Designing a nanobody against holo-[acyl-carrier-protein] synthase

The target is holo-[acyl-carrier-protein] synthase from Bacillales, possibly one domain of it: MIIGTGIDITELERIEKMVQRQSAFVTRILTKNERERYEKLSSRRKVEFLAGRFAVKEAYSKALGTGIGKDFSFQDIEIMNDERGKPYIVTKQPLDASVHVSISHSAHYAIAQVIIERLSS

The binder starts as this nanobody: ELQLVESGGGLVQAGGSLTVSCAASGRTFGAYFTGWSRQAPGKERELVAGIFRNGTIRYADTVKGRFTISRDNAKNTLYLQMNSLKPEDTAMYYCAAMVAVNVEGMTEYWGQGTQVTVSG

Here is the predicted structure of the unmutated complex.
Amino acid sequence: MIIGTGIDITELERIEKMVQRQSAFVTRILTKNERERYEKLSSRRKVEFLAGRFAVKEAYSKALGTGIGKDFSFQDIEIMNDERGKPYIVTKQPLDASVHVSISHSAHYAIAQVIIERLSS
Amino acid sequence: ELQLVESGGGLVQAGGSLTVSCAASGRTFGAYFTGWSRQAPGKERELVAGIFRNGTIRYADTVKGRFTISRDNAKNTLYLQMNSLKPEDTAMYYCAAMVAVNVEGMTEYWGQGTQVTVSG
């Protein structure tokens, strides 16, 4: 049973400017593990990576219906990749639900979709 | 090749209404995203409104409640109805489509834009 969906689009140029304006922006959006990957990337790939992670985290918060804010932060969500490069979400609170993630990129945008599915019982 | 042509721009008094449209021709694959961006003089282009492939609609906060996006699939045309227009809405309005090229990639298609000028 699908219990939530979220989709978001992020402009790479806006992300790039926020990084330039705010020294803490990267540490606010990315977890420690995500930052370790981020720091190894070229400048172009850093912006793409950060925009994609931002879009996924926004889409996930929409799928939960909570939004990013007081009760839910970017640090509560970590996106990892499996051996084939497929993204998946890691969270400290286990859900009795499956979470499906997709990220698509263009020259100037990232689009992310999240679907939360629970077994009927 | 997908081509996008905007029309319907013009001069409008503050508080007025205007509809811009975007005719699409050529390849018609379901786009991940079809929508409108705008660029005011001296400012960056910003997304205003769009429709995702799953039918979800997104509006920028600055236009929520005033602008309505719609699509006529039979005419392959995208519309943006703009109400309660403000001088801050003055911009070149561009139609865009984000179309898949592979599993993870997409290509952007853009029109030439249509000018909307709000006086007052």

Numbering runs sequentially along each chain and follows no antibody scheme. Nothing here has been tested at the bench: both the structures and the effects on binding are computed.

The target site centres on strands bearing hydrophobic Ile7, Ile9, Tyr109 and Ile111 alongside Asp8, Ser104 and His105. It also includes a loop from Ser106 to His108 and charged helix residues such as Glu13, Lys17 and Lys62. The nanobody meets it with its framework and its variable loops, CDR1, CDR2 and CDR3. Each design is made from, and compared with, the best design so far.

What happens when R58K in CDR2 joins G105K in CDR3? The result is a predicted gain, and both mutations are kept. The binder's Arg58 only grazes target Asp8 and Ile9, whereas Lys58 forms a salt bridge with Asp8, rests against Ile9 and hydrogen-bonds to its backbone. Binder position 105 stays at the fringe of target His105, while binder Val103 gains a backbone hydrogen bond to target Ser104. The new contacts may explain the gain, but neither mutation can be credited alone.

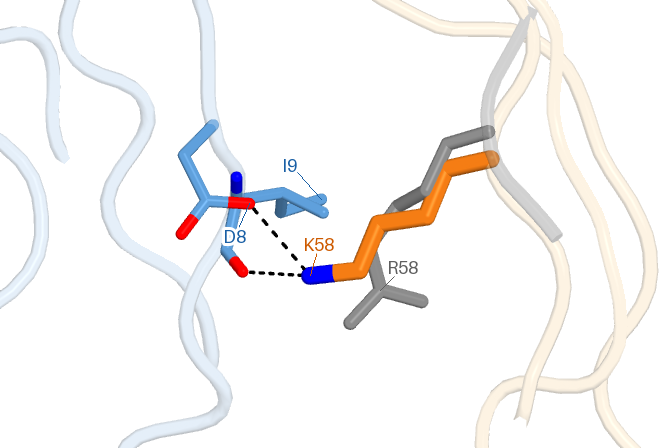
R58K beside target Asp8 and Ile9, with the old side chain gray, the new one orange and target residues blue. The close-ups each come from a single predicted structure, whose polar contacts are dashed; a bond that most other predictions lack is treated as absent in the text.

How does the binder take F33R, K58I and M98I, one in each CDR? It ranks far worse, and no reliable bound structure emerges. Beforehand, binder Phe33 covers target Ile9 and Ile111, Met98 lies on target Tyr109 and Ile111, and Lys58 pairs with target Asp8. Putting a charged arginine against isoleucines is plausibly costly, though the three effects cannot be separated.

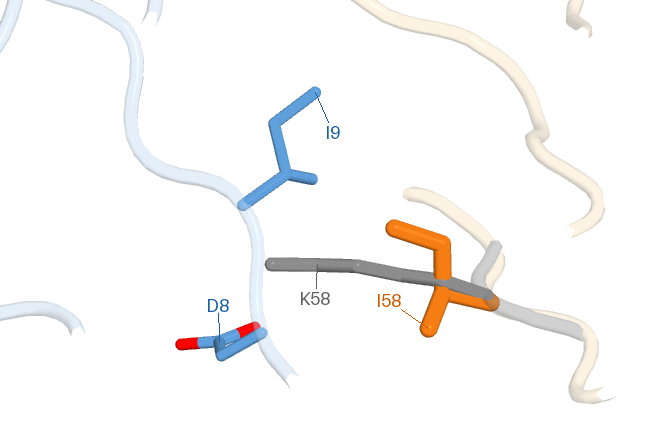
K58I, overlaid on the earlier design's pose, with target Asp8 and Ile9.

What about Y32F in CDR1, F52Y in CDR2 and E104L in CDR3? They bring a large predicted loss and leave the binder's placement uncertain. In the best design so far, Tyr32 touches target Ser104, Glu104 bonds backbone to backbone with target His105, and Phe52 sits among target Ile7, Asp8, Ile9 and Ile111. A tyrosine hydroxyl may fit poorly in that largely hydrophobic spot, but the other mutations could also be responsible.

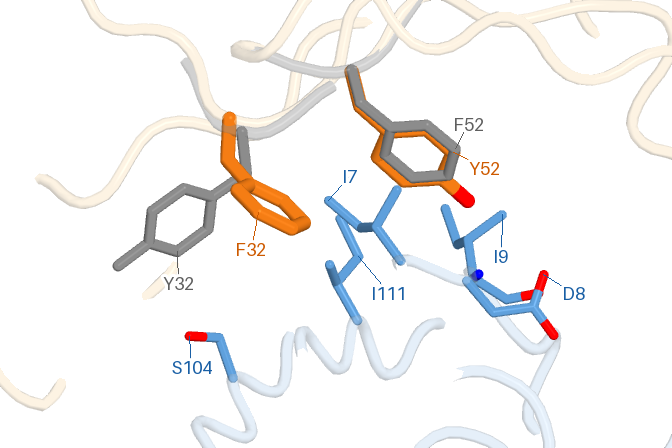
F52Y and Y32F, placed on the earlier pose, with target Ile7, Asp8, Ile9, Ser104 and Ile111.

Does Y32V, alone in CDR1, make a difference? The modelled interface improves, and Val32 is carried forward. The binder's tyrosine leans on target Ser104, while the valine contacts target Ile111. A small branched hydrocarbon beside an isoleucine appears to be a better match than a bulky ring beside a serine.

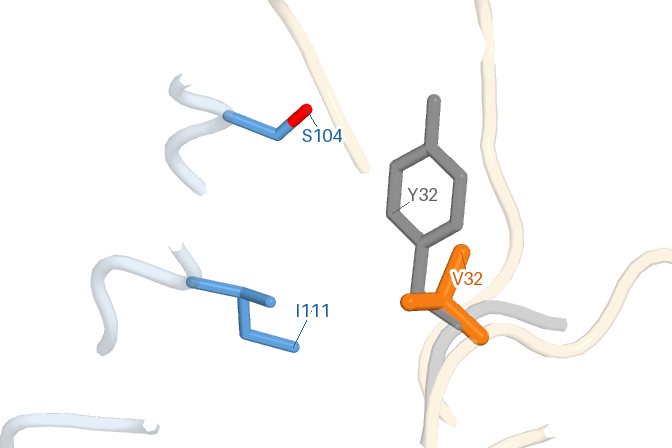
Y32V with target Ser104 and Ile111.

What if F52I also trades a ring for a branched side chain, this time in CDR2? It is predicted to impair binding severely. Where the binder's Phe52 spans target Ile7, Asp8, Ile9 and Ile111, isoleucine reaches only Ile7, and binder Phe33 loses touch with Ile111 too. Because this mutation comes alone, it suggests that hydrophobicity is not enough here: the broad, flat ring matters.

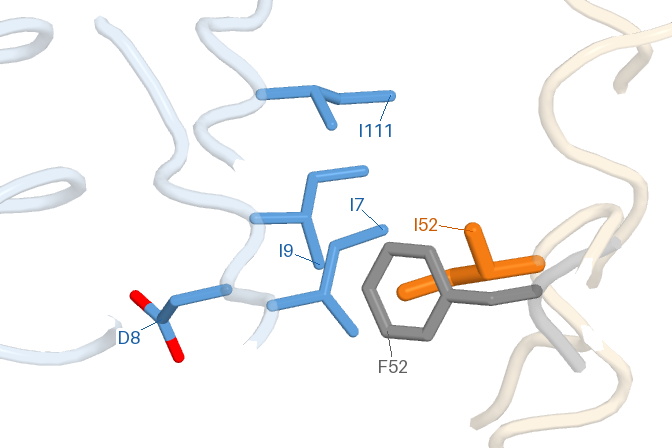
F52I with target Ile7, Asp8, Ile9 and Ile111.

How do M98L, V103E and E104S fare together in CDR3? This design ranks better and becomes the best design so far. Binder Leu98 keeps methionine's contact with target Tyr109 but drops the one with Ile9. Binder positions 103 and 104 retain their hydrogen bonds to target Ser104 and His105, respectively, as backbone bonds often can when side chains change. Binder Lys58 also ends up near the similarly charged target Lys62. These contacts do not explain the gain.

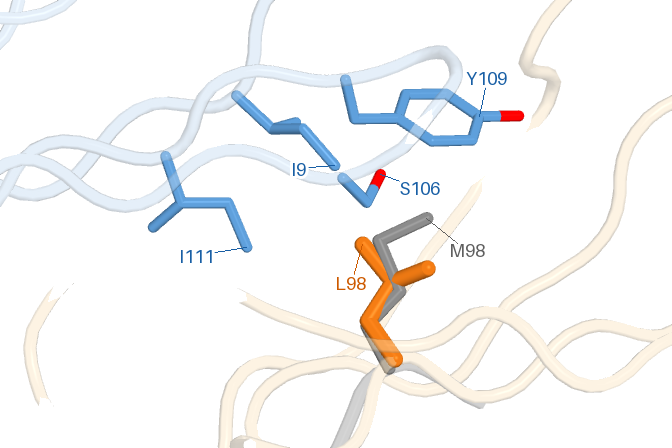
M98L with target Ile9, Ser106, Tyr109 and Ile111.

And M106L, another methionine-to-leucine mutation in CDR3? Predicted binding is essentially unchanged, so Met106 stays. Either binder residue lies against target Ser104, His105, Ser106 and Ile111 and pairs its backbone with that of His105. Leucine seems able to fill much the same space.

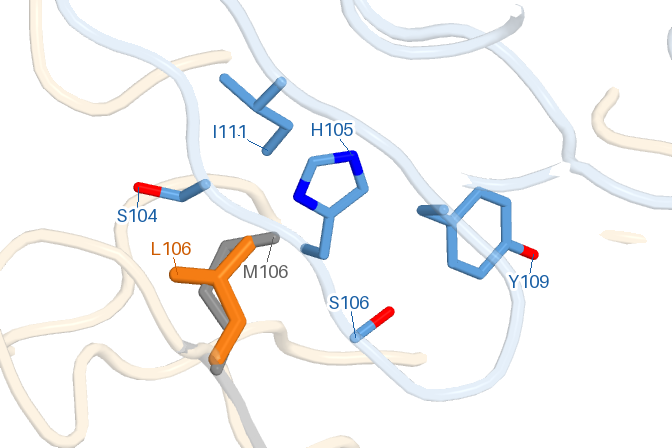
M106L with target Ser104, His105, Ser106, Tyr109 and Ile111.

What follows from L98K, S104P and E108D, all in CDR3? A large predicted loss follows, with no dependable picture of the complex. The earlier contacts suggest several causes. Lysine brings charge to where binder Leu98 meets target Tyr109. Proline restricts the backbone and removes its amide hydrogen where binder Ser104 bonds to target His105. Aspartate shortens binder Glu108, which hydrogen-bonds into the target's loop from Ser106 to His108.

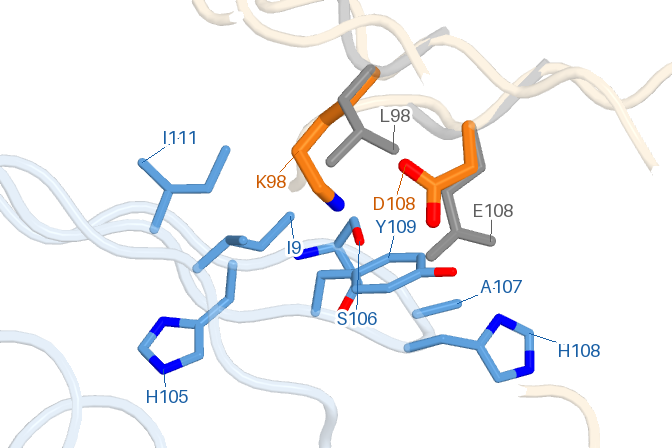
E108D and L98K, overlaid on the earlier pose, with target Ile9, His105 through Tyr109, and Ile111.

Where do F33L in CDR1 and F52I and T56F in CDR2 lead? The modelled interface deteriorates sharply. Binder Leu33 holds target Ile9 but gives up Ile111, Ile52 again reaches only target Ile7, and Phe56 simply touches Ile7 as threonine does. The binder's framework Trp110 also parts from target Tyr109. F52I could account for much of the loss, and a ring at position 56 does not rescue the design.

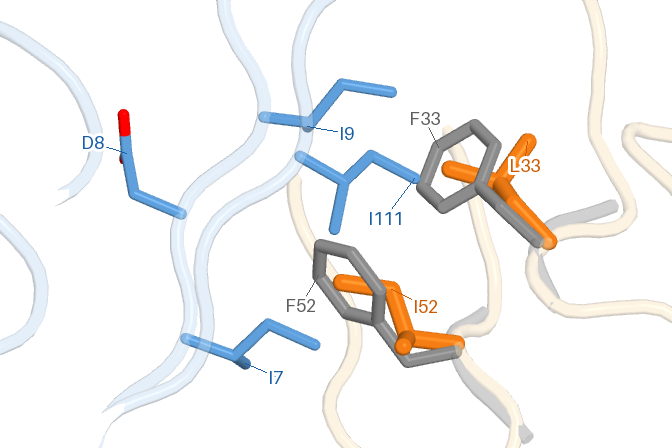
F52I and F33L with target Ile7, Asp8, Ile9 and Ile111.

What is the effect of K58D in CDR2 with K105I and E108D in CDR3? The design ranks far worse. Binder Asp58 gains a salt bridge to target Lys62 but faces the negative charge of target Asp8, and binder Ile105 remains peripheral. Binder Glu108 lies along target Ser106 through Tyr109, hydrogen-bonding to Ser106, His108 and the backbone of Ala107 and His108; Asp108 engages only His108. Repulsion and shorter reach may both contribute, despite a new salt bridge from binder Glu44 to target Arg21.

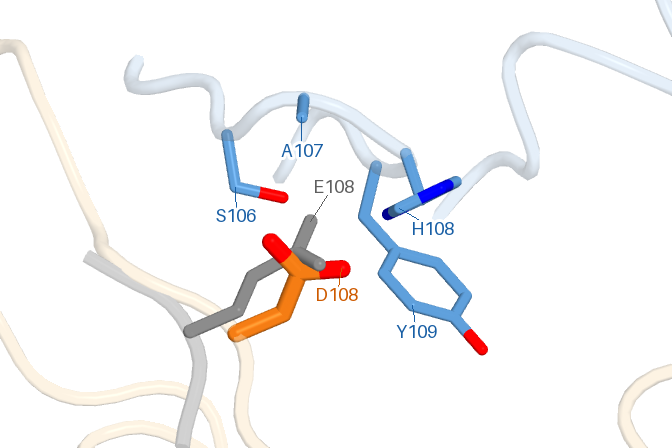
E108D with target Ser106, Ala107, His108 and Tyr109.

How does CDR2 respond to F52V and T56V? The pair is predicted to impair binding greatly. Binder Val56 preserves threonine's contact with target Ile7. Val52 also touches Ile7, but loses the ring's contacts with target Asp8, Ile9 and Ile111. The resemblance to F52I makes position 52 the likelier cause.

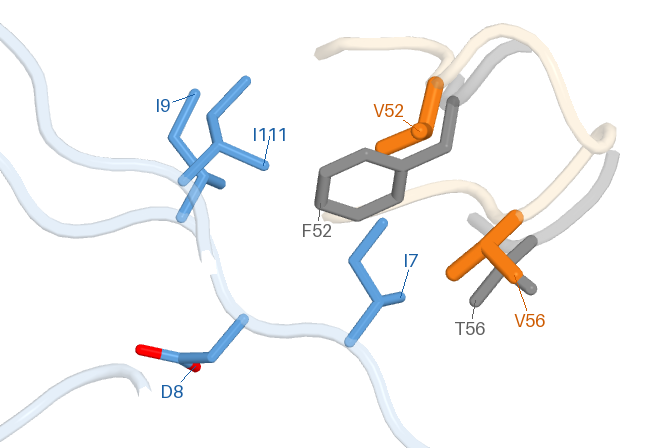
F52V and T56V with target Ile7, Asp8, Ile9 and Ile111.

Does N54R in the same loop matter? The ranking hardly moves, and Asn54 is retained. The binder's asparagine only brushes target Ile7 and Gln113, and arginine finds no consistent partner. There is apparently little to lose, and the added charge gains nothing.

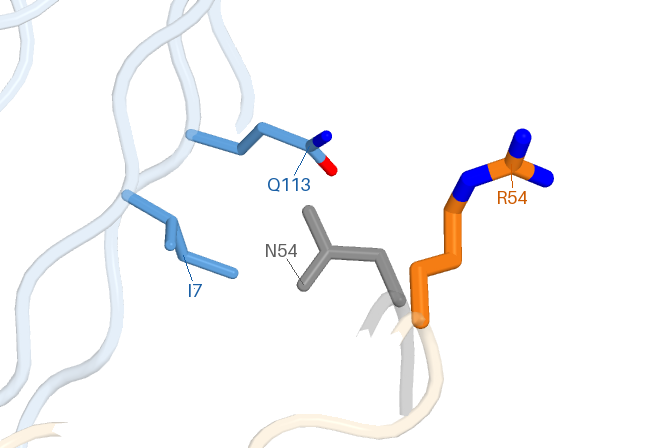
N54R with target Ile7 and Gln113.

What do L98I and K105R do in CDR3? They give neither a clear predicted gain nor a loss, and are not kept. Binder Ile98 adds target Ile111 to its Tyr109 contact, while binder Phe33 loses Ile111. Binder Arg105 forms a salt bridge with target Glu48, which lysine does not, but approaches the positive target Arg45. These changes may cancel, so a new salt bridge is best judged together with its surroundings.

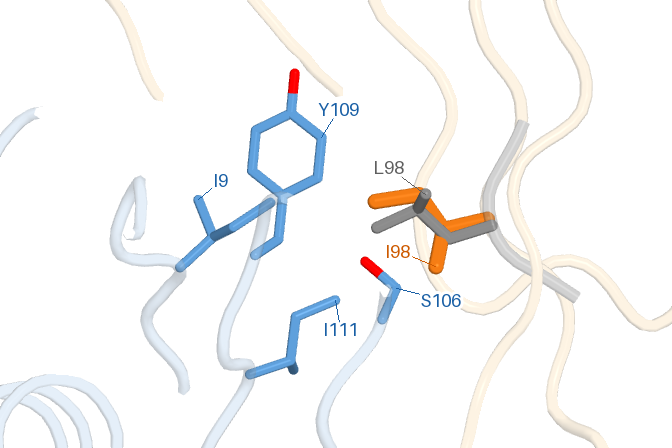
L98I with target Ile9, Ser106, Tyr109 and Ile111.

What happens with K58I by itself in CDR2? It ranks about the same, so Lys58 remains. Isoleucine still rests on target Ile9, but forfeits the hydrogen bond to its backbone and the salt bridge with target Asp8. Removing a positive charge near target Lys62 may compensate. With isoleucine tolerated at binder positions 58 and 98, F33R becomes the main suspect in the earlier design combining all three, although the background differs.

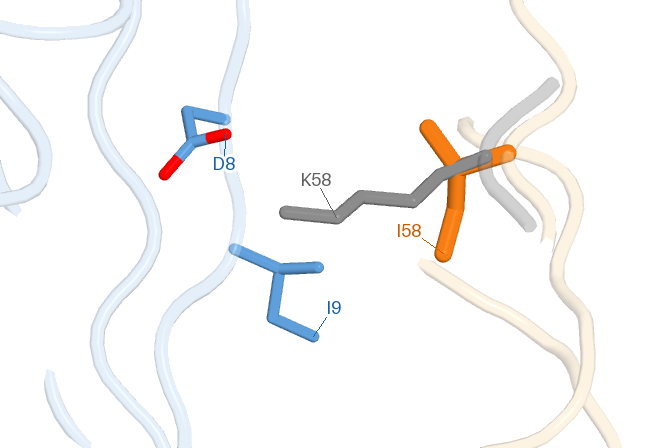
K58I with target Asp8 and Ile9.

Would K105T in CDR3 change anything? The modelled interface holds steady, and the mutation is left behind. Lysine and threonine both merely skim target Ser104 and His105, which probably explains why the binder can carry either here.

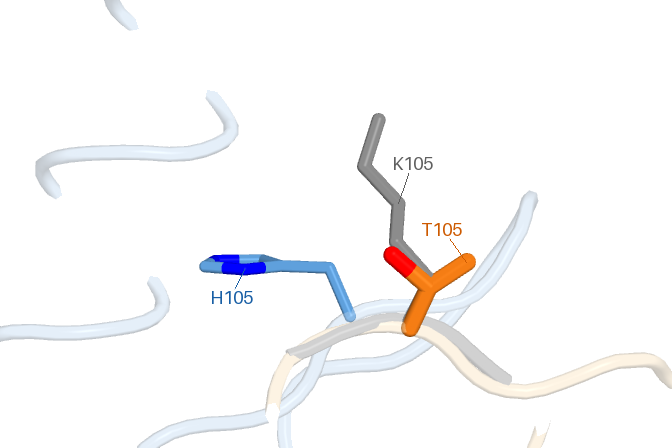
K105T with target His105.

How about F33W, F52Q and E108Y, spread across the CDRs? The predicted loss is large, and the binder cannot be placed with confidence. Tryptophan may crowd target Ile9 and Ile111, glutamine puts a polar group in place of the binder's Phe52 ring, and tyrosine is unlikely to reproduce glutamate's hydrogen bonds to the target loop. Any of these could contribute.

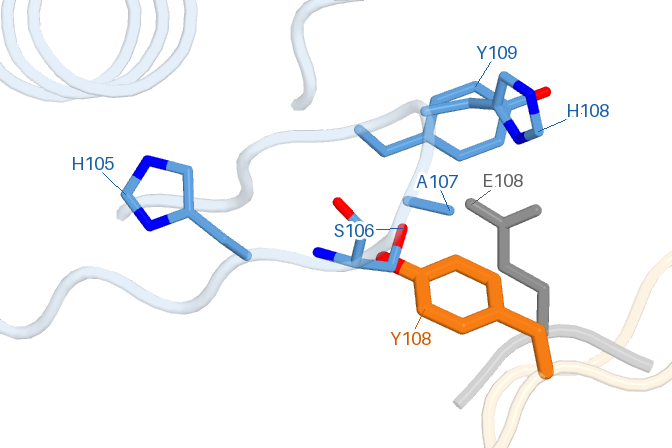
E108Y, placed on the earlier pose, with target His105 through Tyr109.

What comes of F52R and N54L in CDR2 plus K105N in CDR3? This design ranks far worse and yields no trustworthy bound arrangement. Binder Asn54 and Lys105 make only glancing contacts, and both positions accept other mutations. Suspicion therefore falls on F52R, which would put a charge among target Ile7, Ile9 and Ile111.

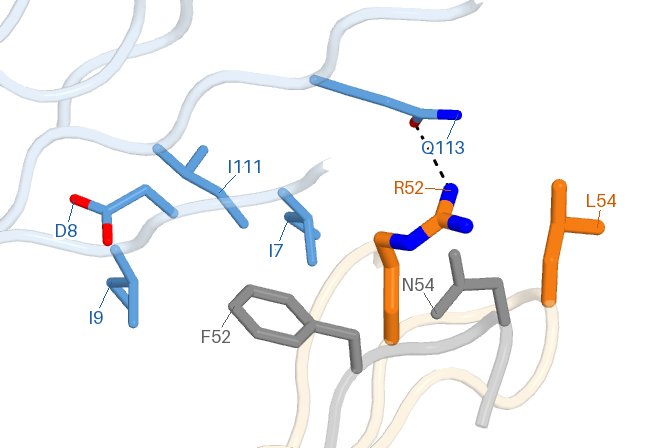
F52R and N54L with target Ile7, Asp8, Ile9, Ile111 and Gln113.

How do F33P in CDR1 and S104N in CDR3 turn out? The modelled interface deteriorates markedly. Binder Asn104 preserves the backbone bond to target His105. Binder Pro33 keeps target Ile111 but loses Ile9, and binder Phe52 slips off target Asp8. Proline seems the likelier cause, since it removes an aromatic ring and constrains the loop, though it is not tested alone.

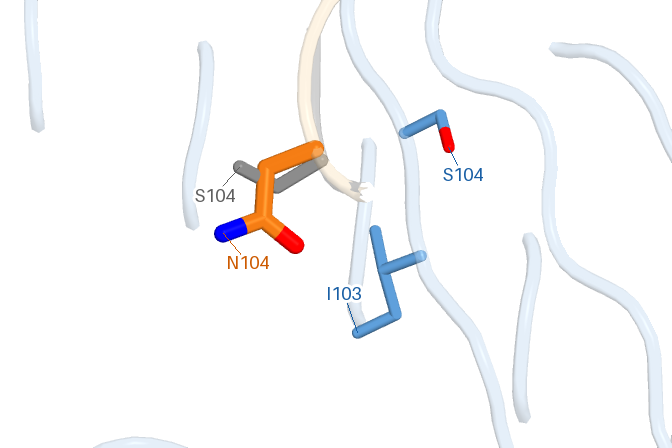
The binder's S104N with target Ile103 and Ser104.

The best design overall carries Y32V, R58K, M98L, V103E, E104S and G105K. It ranks far better than the start, and its interface is predicted with confidence.

Its sequence is: ELQLVESGGGLVQAGGSLTVSCAASGRTFGAVFTGWSRQAPGKERELVAGIFRNGTIKYADTVKGRFTISRDNAKNTLYLQMNSLKPEDTAMYYCAALVAVNESKMTEYWGQGTQVTVSG

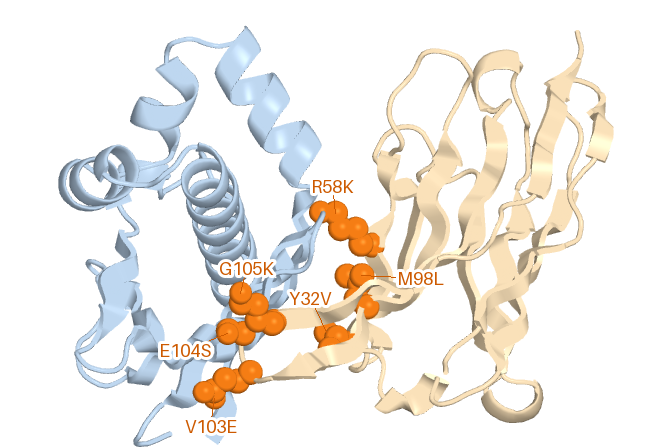
The whole final complex, with the target pale blue, the binder pale orange and side chains that differ from the start as orange spheres.

Against this target, the predictions favor broad hydrophobic cover over its Ile7, Ile9 and Ile111. The clearest preference is for phenylalanine at binder position 52. Phenylalanine at 33 also looks important, although it is only ever changed alongside other residues, and valine is preferred to tyrosine at 32. Leucine or isoleucine at binder position 98 suits target Tyr109, which framework Trp110 also touches.

Along target Ser104 and His105, the favored designs keep backbone hydrogen bonds from binder positions 103, 104 and 106, with methionine or leucine at 106. Glutamate at binder position 108 appears to have the reach needed for the target's Ser106 to His108 loop, again judging from combined mutations. Binder position 58 accepts lysine or isoleucine against target Ile9, while 54 and 105 leave room for variation.

The predictions argue most directly against shrinking the binder's Phe52. Less certainly, they argue against polar or charged residues facing the hydrophobic strands, an acid facing target Asp8, a shorter or bulkier replacement for binder Glu108, and proline at binder position 33 or 104.